# Changing a nanobody against maleylpyruvate isomerase

The target was maleylpyruvate isomerase from Micrococcales.

Target sequence: MAASSHLADNLALLEVETAALLRTASTLDEVSVREGSLCEGWSRAHVLSHLARNADALGNLVHWAVTGEPTPMYASPEARDADIEDGARRPLSAILADLEASAARFAAAAPALAGGPEAAEVEMRGGVRVSGGSLPTLRLREVVFHHVDLHAGYGFADADAGFVRRSVDHAVGRLHAPDLSLTLRSREGGEWTVGGGGQEVTGTDAALLTWLARGVDLGLSSDRPVPAPPPWG

Starting nanobody, numbered sequentially along the chain: QWQLVESGGGLVQAGGSLRLSCTASGFTISDYNLGWYRQTAGNEREWVAFIIPAGNTLYADSVKGRFTISRDNAKNTVYLQMNSLKPEDTAVYYCAAFDLKTLKLSWGQGTPVTVSS

This is the structural model for those sequences.
Amino acid sequence: MAASSHLADNLALLEVETAALLRTASTLDEVSVREGSLCEGWSRAHVLSHLARNADALGNLVHWAVTGEPTPMYASPEARDADIEDGARRPLSAILADLEASAARFAAAAPALAGGPEAAEVEMRGGVRVSGGSLPTLRLREVVFHHVDLHAGYGFADADAGFVRRSVDHAVGRLHAPDLSLTLRSREGGEWTVGGGGQEVTGTDAALLTWLARGVDLGLSSDRPVPAPPPWG
Amino acid sequence: QWQLVESGGGLVQAGGSLRLSCTASGFTISDYNLGWYRQTAGNEREWVAFIIPAGNTLYADSVKGRFTISRDNAKNTVYLQMNSLKPEDTAVYYCAAFDLKTLKLSWGQGTPVTVSS
């Protein structure tokens, strides 16, 4: 049905990107899983354990959107942090099993969002209100961005091109950078104005997203040095 | 004991049809998200179709217009009607039930479908 086409498309993409994440995670061993990730202070084990807890946390918000019963993502900030630390100490096999099982639970829950629950408001950690219909996109963002953070060979250039473009749109729209005045152009045909525009910065959609989301310049071109953006969120 | 049992798989010529059934025992399906998944050798399970308690249905792009998910609450059974079958539809098909109340996912044992060209 037309009303559920975005949900079905998002679930299909989430399935593809989750499979890619699981393949990357399966290349790790007990030594490499304990090494640092691109997330400061987190090993790869922390990133994977967070992704498992995030699947269930967003599943709680699906339940909230569907039933109207307030169901917070986490019991408390302290419980969230403790669960991630405890998860990261487990053997790799347990981390991988949990990653797969938790992802499957979210994917099975999300179809219930179809119809009225898509418009329902739920509350993320920190009090941010979002619609039920945004929950699959929020999960997809977690999966793709933290897949990059594993620092295990996957970059935004390996992600779905449409999702990468939408992520650039989203990142520019959320950027609070009063000292920046840039025109961003992608080889794929995108254009964004930051501040009043001016200095032209060119790259692929993926390179622009890497810069916007993680502050890393992976081959951007400009007449002048590209300034670092403010940290993402 | 909670169980999901698939049936109706088999060998069929391309362009043909099959109807898969999945019967639940130990619970009633009316409050569950019900889905069909499939898995080809060497690949991960992929989502095919869902039906939710409200009756809404969702389909993967690869099967839209050819497959129909439905349910019969009186028989405690969910169906997948598969029409215009292609060799690419060859897989083991799994039924899944997601309990919205407990947030628990349960799987059937699978039924193989082979579509010959």

All structures here were computed, and every statement about binding is a prediction from a modeled interface score, not a measurement.

## Ile52Thr/Leu103Arg

The Ile52Thr/Leu103Arg mutant ranked better than the starting design and became the incumbent, the design on which further changes were made. In the binder's CDR3, Leu103 had only grazed the target's Asn60, His63 and Arg105. Arginine, longer and polar at its tip, formed a hydrogen bond to Asn60 and lay against His63. In CDR2, Thr52 kept isoleucine's contact with target Pro111 but lost Ala112.

Elsewhere, binder Asn56 gained a hydrogen bond to the backbone of target Ala114, binder Leu100 reached Ala112, and binder Glu46 no longer sat near the target's like-charged Glu15. Arginine's fit to a polar patch was a plausible source of the gain, but neither change was tested alone.

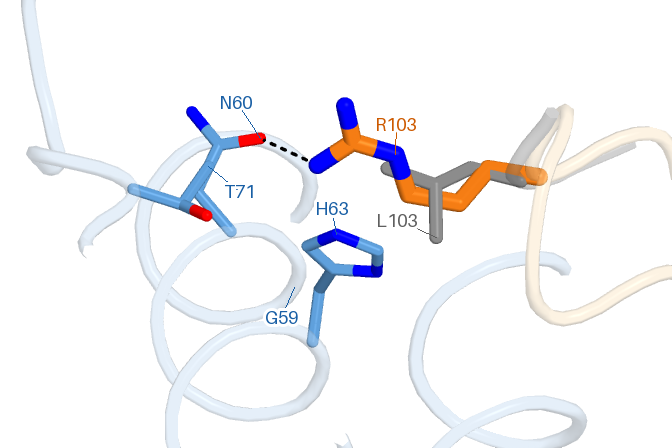
Leu103Arg is shown with the old side chain in gray, the new one in orange, and target Gly59, Asn60, His63 and Thr71 in blue. In every panel, a dashed line is a polar contact in that particular model; the text goes by what most predictions agree on, which may be fewer bonds.

## Tyr59Val

Predicted binding was far weaker with Tyr59Val, so the incumbent stayed. Tyr59, in CDR2, had only brushed target Ala8, and valine made no lasting contact. The binder's framework residue Trp47 also lost its contact with Ala8. The tyrosine ring may have supported neighboring binder residues, since its own slight contact hardly explained so large a loss.

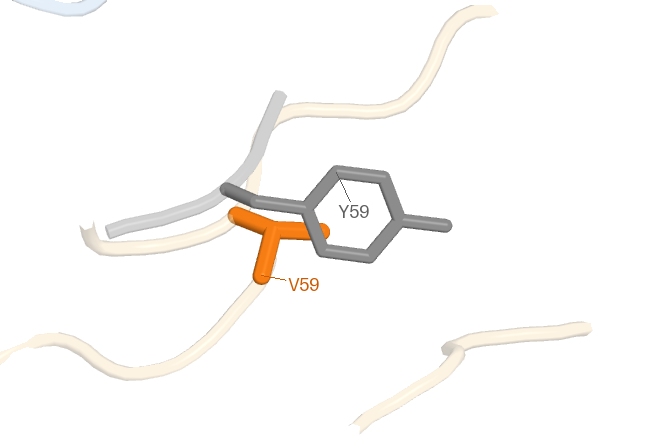
Tyr59Val is shown with no target residue near enough to be drawn.

## Phe50Leu/Leu58His

The calculation strongly disfavored Phe50Leu/Leu58His, and the pair was dropped. In the incumbent, both CDR2 residues had rested against target Pro111, with Leu58 also reaching the target's Leu7 and Ala8. The mutant could not be placed reliably, so its contacts were unknown. Removing an aromatic ring and adding a polar one could each have spoiled the fit to this nonpolar patch.

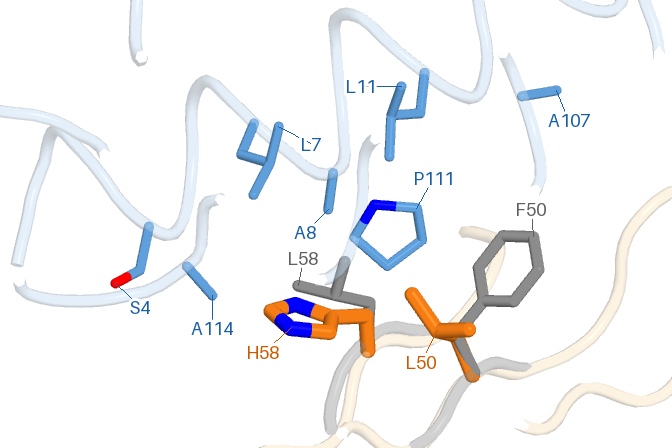
Phe50Leu/Leu58His is laid onto the incumbent's pose beside target Ser4, Leu7, Ala8, Pro111 and Ala114.

## Phe98Asn/Leu100His

Phe98Asn/Leu100His ranked far worse and was not kept. In CDR3, Phe98 had covered target Arg105, Ala108 and Ala109, while Leu100 touched target Ala112 and hydrogen-bonded through its backbone to His63. No dependable binding arrangement emerged for the mutant. Alanine side chains offer no hydrogen-bonding partners, so the polar replacements probably had little to gain by leaving water for this surface.

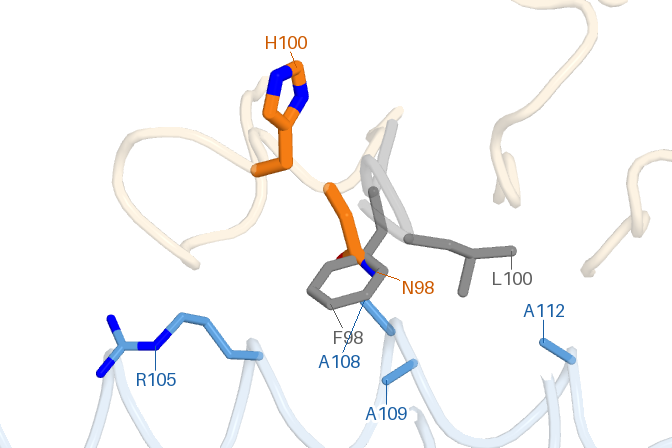
Phe98Asn/Leu100His is overlaid on the incumbent's pose with target Arg105, Ala108, Ala109 and Ala112.

## Asn33Leu/Thr102Ser

Superior by the score, Asn33Leu/Thr102Ser became the new incumbent. Asn33, in CDR1, had hydrogen-bonded to the backbone of target Ala108 and Ala109. Leucine instead settled against Pro111 and Ala112 in the same helical stretch. Position 102, in CDR3, had no stable target contact before or after.

Binder Leu58 added contacts with target Ser4 and Ala114, and binder Leu100 reached target Val66. Meanwhile, binder Glu44 left target Ala19, and binder Trp47 and Asn56 lost their hydrogen bonds to Glu15 and Ala114, respectively. Nonpolar packing appeared to outweigh the lost hydrogen bonds, although the shares of the two changes could not be separated.

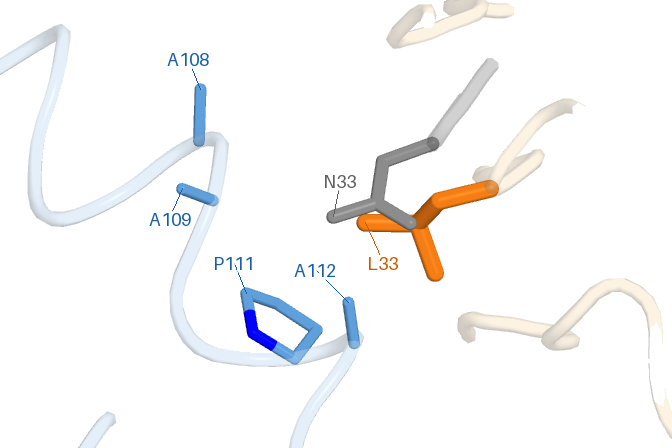
Asn33Leu appears beside target Ala108, Ala109, Pro111 and Ala112.

## Thr52Ser/Phe98Leu

With Thr52Ser/Phe98Leu, predicted binding was much weaker, and the incumbent remained. Binder Thr52 had by then been touching target Ala112, and binder Phe98 lay over Ala108 and Ala109. The mutant's placement was uncertain. Both changes preserved general chemical character while shrinking the side chain, which suggested that size and shape mattered at one or both sites.

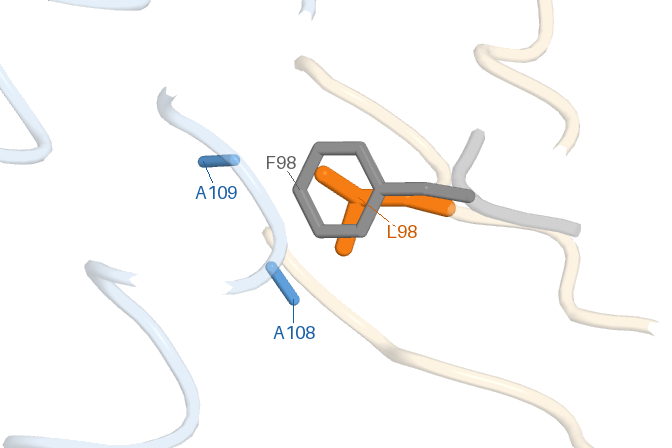
Phe98Leu is shown with target Ala108 and Ala109.

## Phe98His/Leu105Met

Phe98His/Leu105Met was far inferior by the score and was set aside. In CDR3, Leu105 had made only glancing contact with target Ala108, whereas Phe98 sat against both Ala108 and Ala109. The mutant yielded no trustworthy complex. Histidine's smaller, more polar ring may have been a poor cover for the alanines, though methionine could also have contributed.

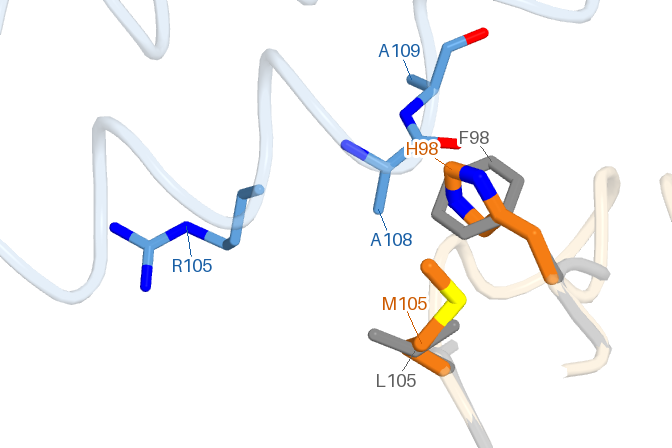
Phe98His/Leu105Met is superimposed on the incumbent's pose near target Arg105, Ala108 and Ala109.

## Phe50Ile/Thr52Trp

The Phe50Ile/Thr52Trp mutant ranked far worse, leaving the incumbent in place. Binder Phe50 and Thr52 had met the adjacent target residues Pro111 and Ala112, and their replacements could not be located with confidence. Isoleucine removed a flat aromatic face of the kind that often suits proline, while tryptophan may have crowded a site that had accommodated isoleucine and threonine.

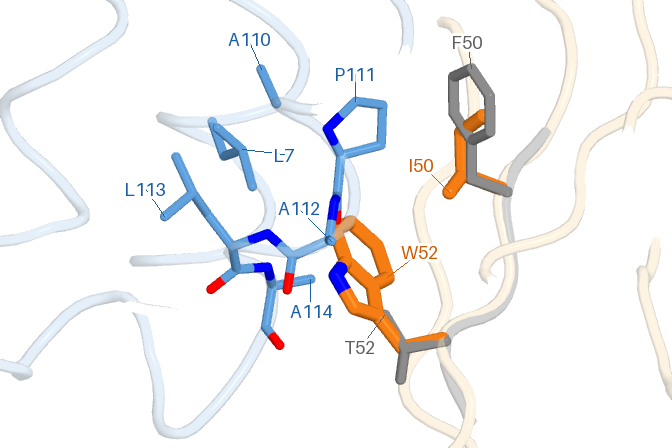
Phe50Ile/Thr52Trp is laid onto the incumbent's pose with target Leu7 and Ala110 through Ala114.

## Ala54Pro

The calculation favored Ala54Pro, which was carried forward into the new incumbent. Neither alanine nor proline at this CDR2 position made a persistent target contact, so the contacts did not explain the gain. Proline restricts backbone motion and may have steadied the loop between binder Thr52 and Asn56.

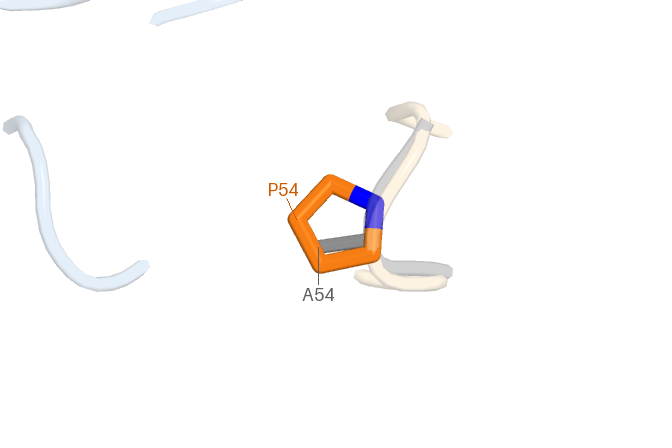
Ala54Pro appears without target residues, none being close enough to draw.

## Leu33Phe/Leu58Ile

Leu33Phe/Leu58Ile gave far weaker predicted binding and was discarded. Binder Leu33 had fitted against target Pro111 and Ala112, and binder Leu58 against Leu7, Pro111 and Ala114. The mutant had no well-defined position on the target. Both replacements were hydrophobic, so the likelier difficulty was shape: extra bulk at 33, branching nearer the backbone at 58, or both.

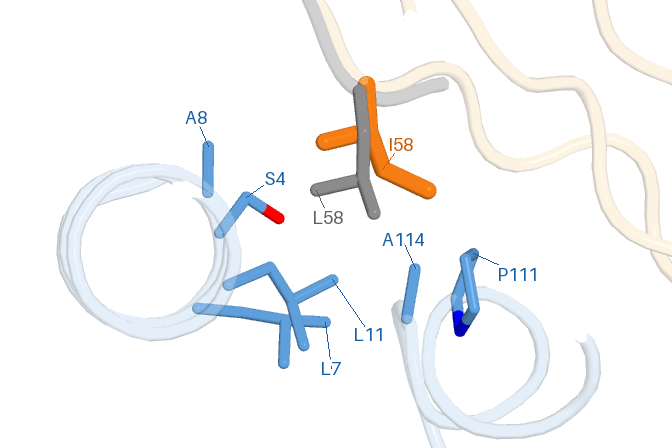
Leu58Ile is overlaid on the incumbent's pose among target Ser4, Leu7, Ala8, Leu11, Pro111 and Ala114.

## Leu58Val

Leu58Val ranked about the same, and the incumbent kept its leucine. The shorter valine gave up target Leu7, Pro111 and Ala114 and touched Ala8 instead. The position therefore tolerated a smaller nonpolar residue. Because valine branches like isoleucine, this also hinted that Leu33Phe had been the more damaging change in the preceding mutant.

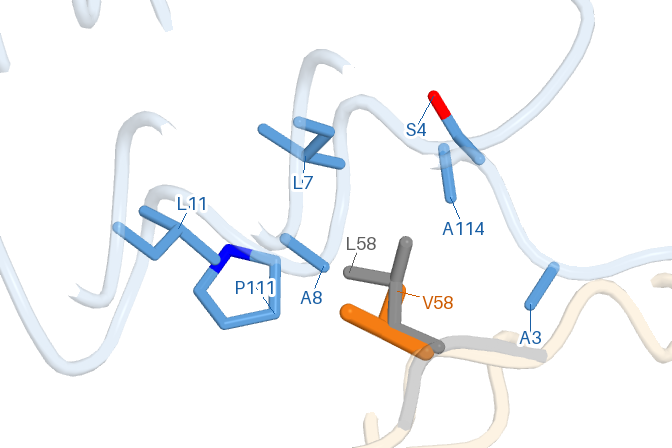
Leu58Val is shown with target residues including Leu7, Ala8, Pro111 and Ala114.

## Asn56Gln/Leu58Glu

Asn56Gln/Leu58Glu was heavily disfavored by the calculation and went no further. In CDR2, Asn56 had lain along the target loop at Ala114 and Gly115, beside Leu58's patch of Leu7, Pro111 and Ala114. New contacts could not be assigned reliably. Burying glutamate's charge in that nonpolar patch would probably have been costly, though the longer glutamine could not be cleared of blame.

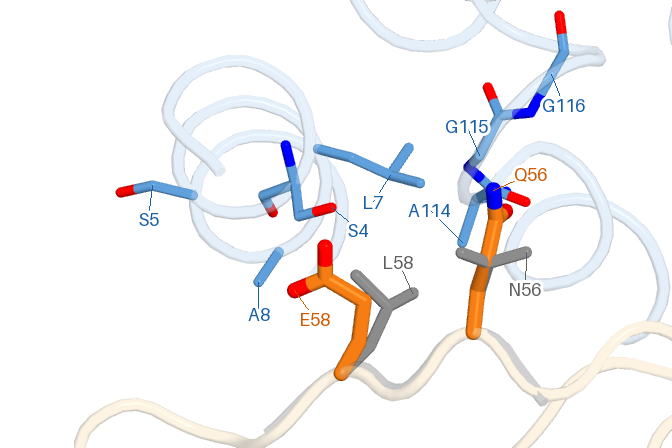
Asn56Gln/Leu58Glu is superimposed on the incumbent's pose near target Ser4, Leu7, Ala8, Ala114 and Gly115.

## Leu33Tyr/Leu100Gln

By the score, Leu33Tyr/Leu100Gln was far inferior, and neither change was retained. Binder Leu33 had contacted target Pro111 and Ala112, and binder Leu100 had contacted Val66. How the mutant would sit was unresolved. Both mutants with an aromatic ring at 33 fared poorly, as did both with a polar residue at 100. Crowding and lost nonpolar contact were thus each plausible, but neither was isolated.

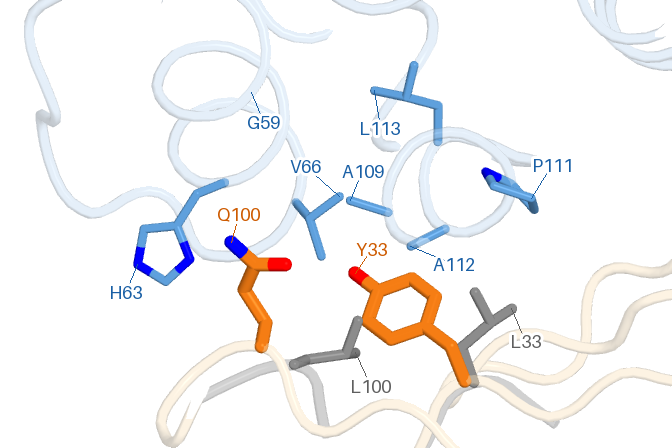
Leu33Tyr/Leu100Gln is laid onto the incumbent's pose beside target His63, Val66, Ala109, Pro111 and Ala112.

## Asn56Thr/Arg103Trp

Asn56Thr/Arg103Trp ranked worse and did not replace the incumbent. Binder Arg103 had hydrogen-bonded to target Asn60 and the backbone of Gly59 while leaning on His63. Tryptophan kept His63 and added target Val62 and Ala109, but made neither hydrogen bond. Binder Thr56 retained target Ala114 but lost Gly115, and binder Leu100 lost Val66. The added packing apparently did not repay these combined losses.

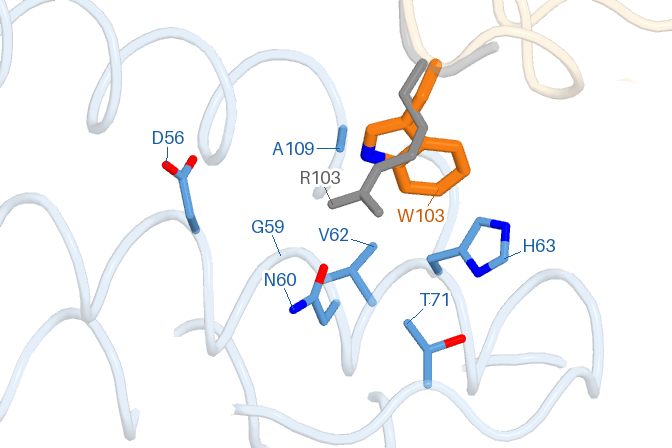
Arg103Trp appears with target residues including Gly59, Asn60, Val62, His63 and Ala109.

## The final design and what the target wants

The best design was the Ala54Pro mutant, which carried Asn33Leu/Ile52Thr/Ala54Pro/Thr102Ser/Leu103Arg in all. It ranked far better than the start, and its interface was predicted with confidence.

Final sequence: QWQLVESGGGLVQAGGSLRLSCTASGFTISDYLLGWYRQTAGNEREWVAFITPPGNTLYADSVKGRFTISRDNAKNTVYLQMNSLKPEDTAVYYCAAFDLKSRKLSWGQGTPVTVSS

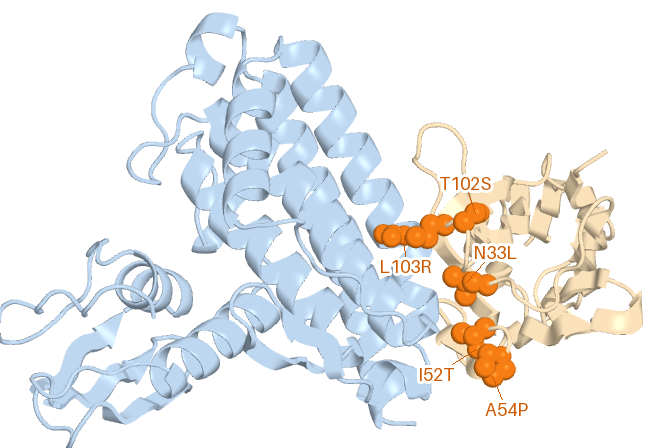
The final complex is shown with the target in pale blue, the binder in pale orange, and side chains that differ from the start as orange spheres.

The predictions favored a closely fitted, largely nonpolar cover for the target's helical Ala108, Ala109, Pro111 and Ala112. On the binder, this meant leucine at 33, phenylalanines at 50 and 98, and a compact threonine at 52. Around that core, they favored leucine or valine at 58 near target Leu7 and Ala8, asparagine at 56 against the target loop, and leucine at 100 against target Val66. The target's polar patch at Gly59, Asn60 and His63 was best served by a long hydrogen-bond donor, arginine, at 103. Binder Pro54 and Tyr59 were preferred despite little or no direct contact.

The predictions argued against replacing either phenylalanine, cutting Tyr59 down to valine, putting large rings at 33 or 52, and placing polar or charged side chains at 58 or 100. Apart from Tyr59Val, these cautions came from paired changes, so they are less certain for any single position.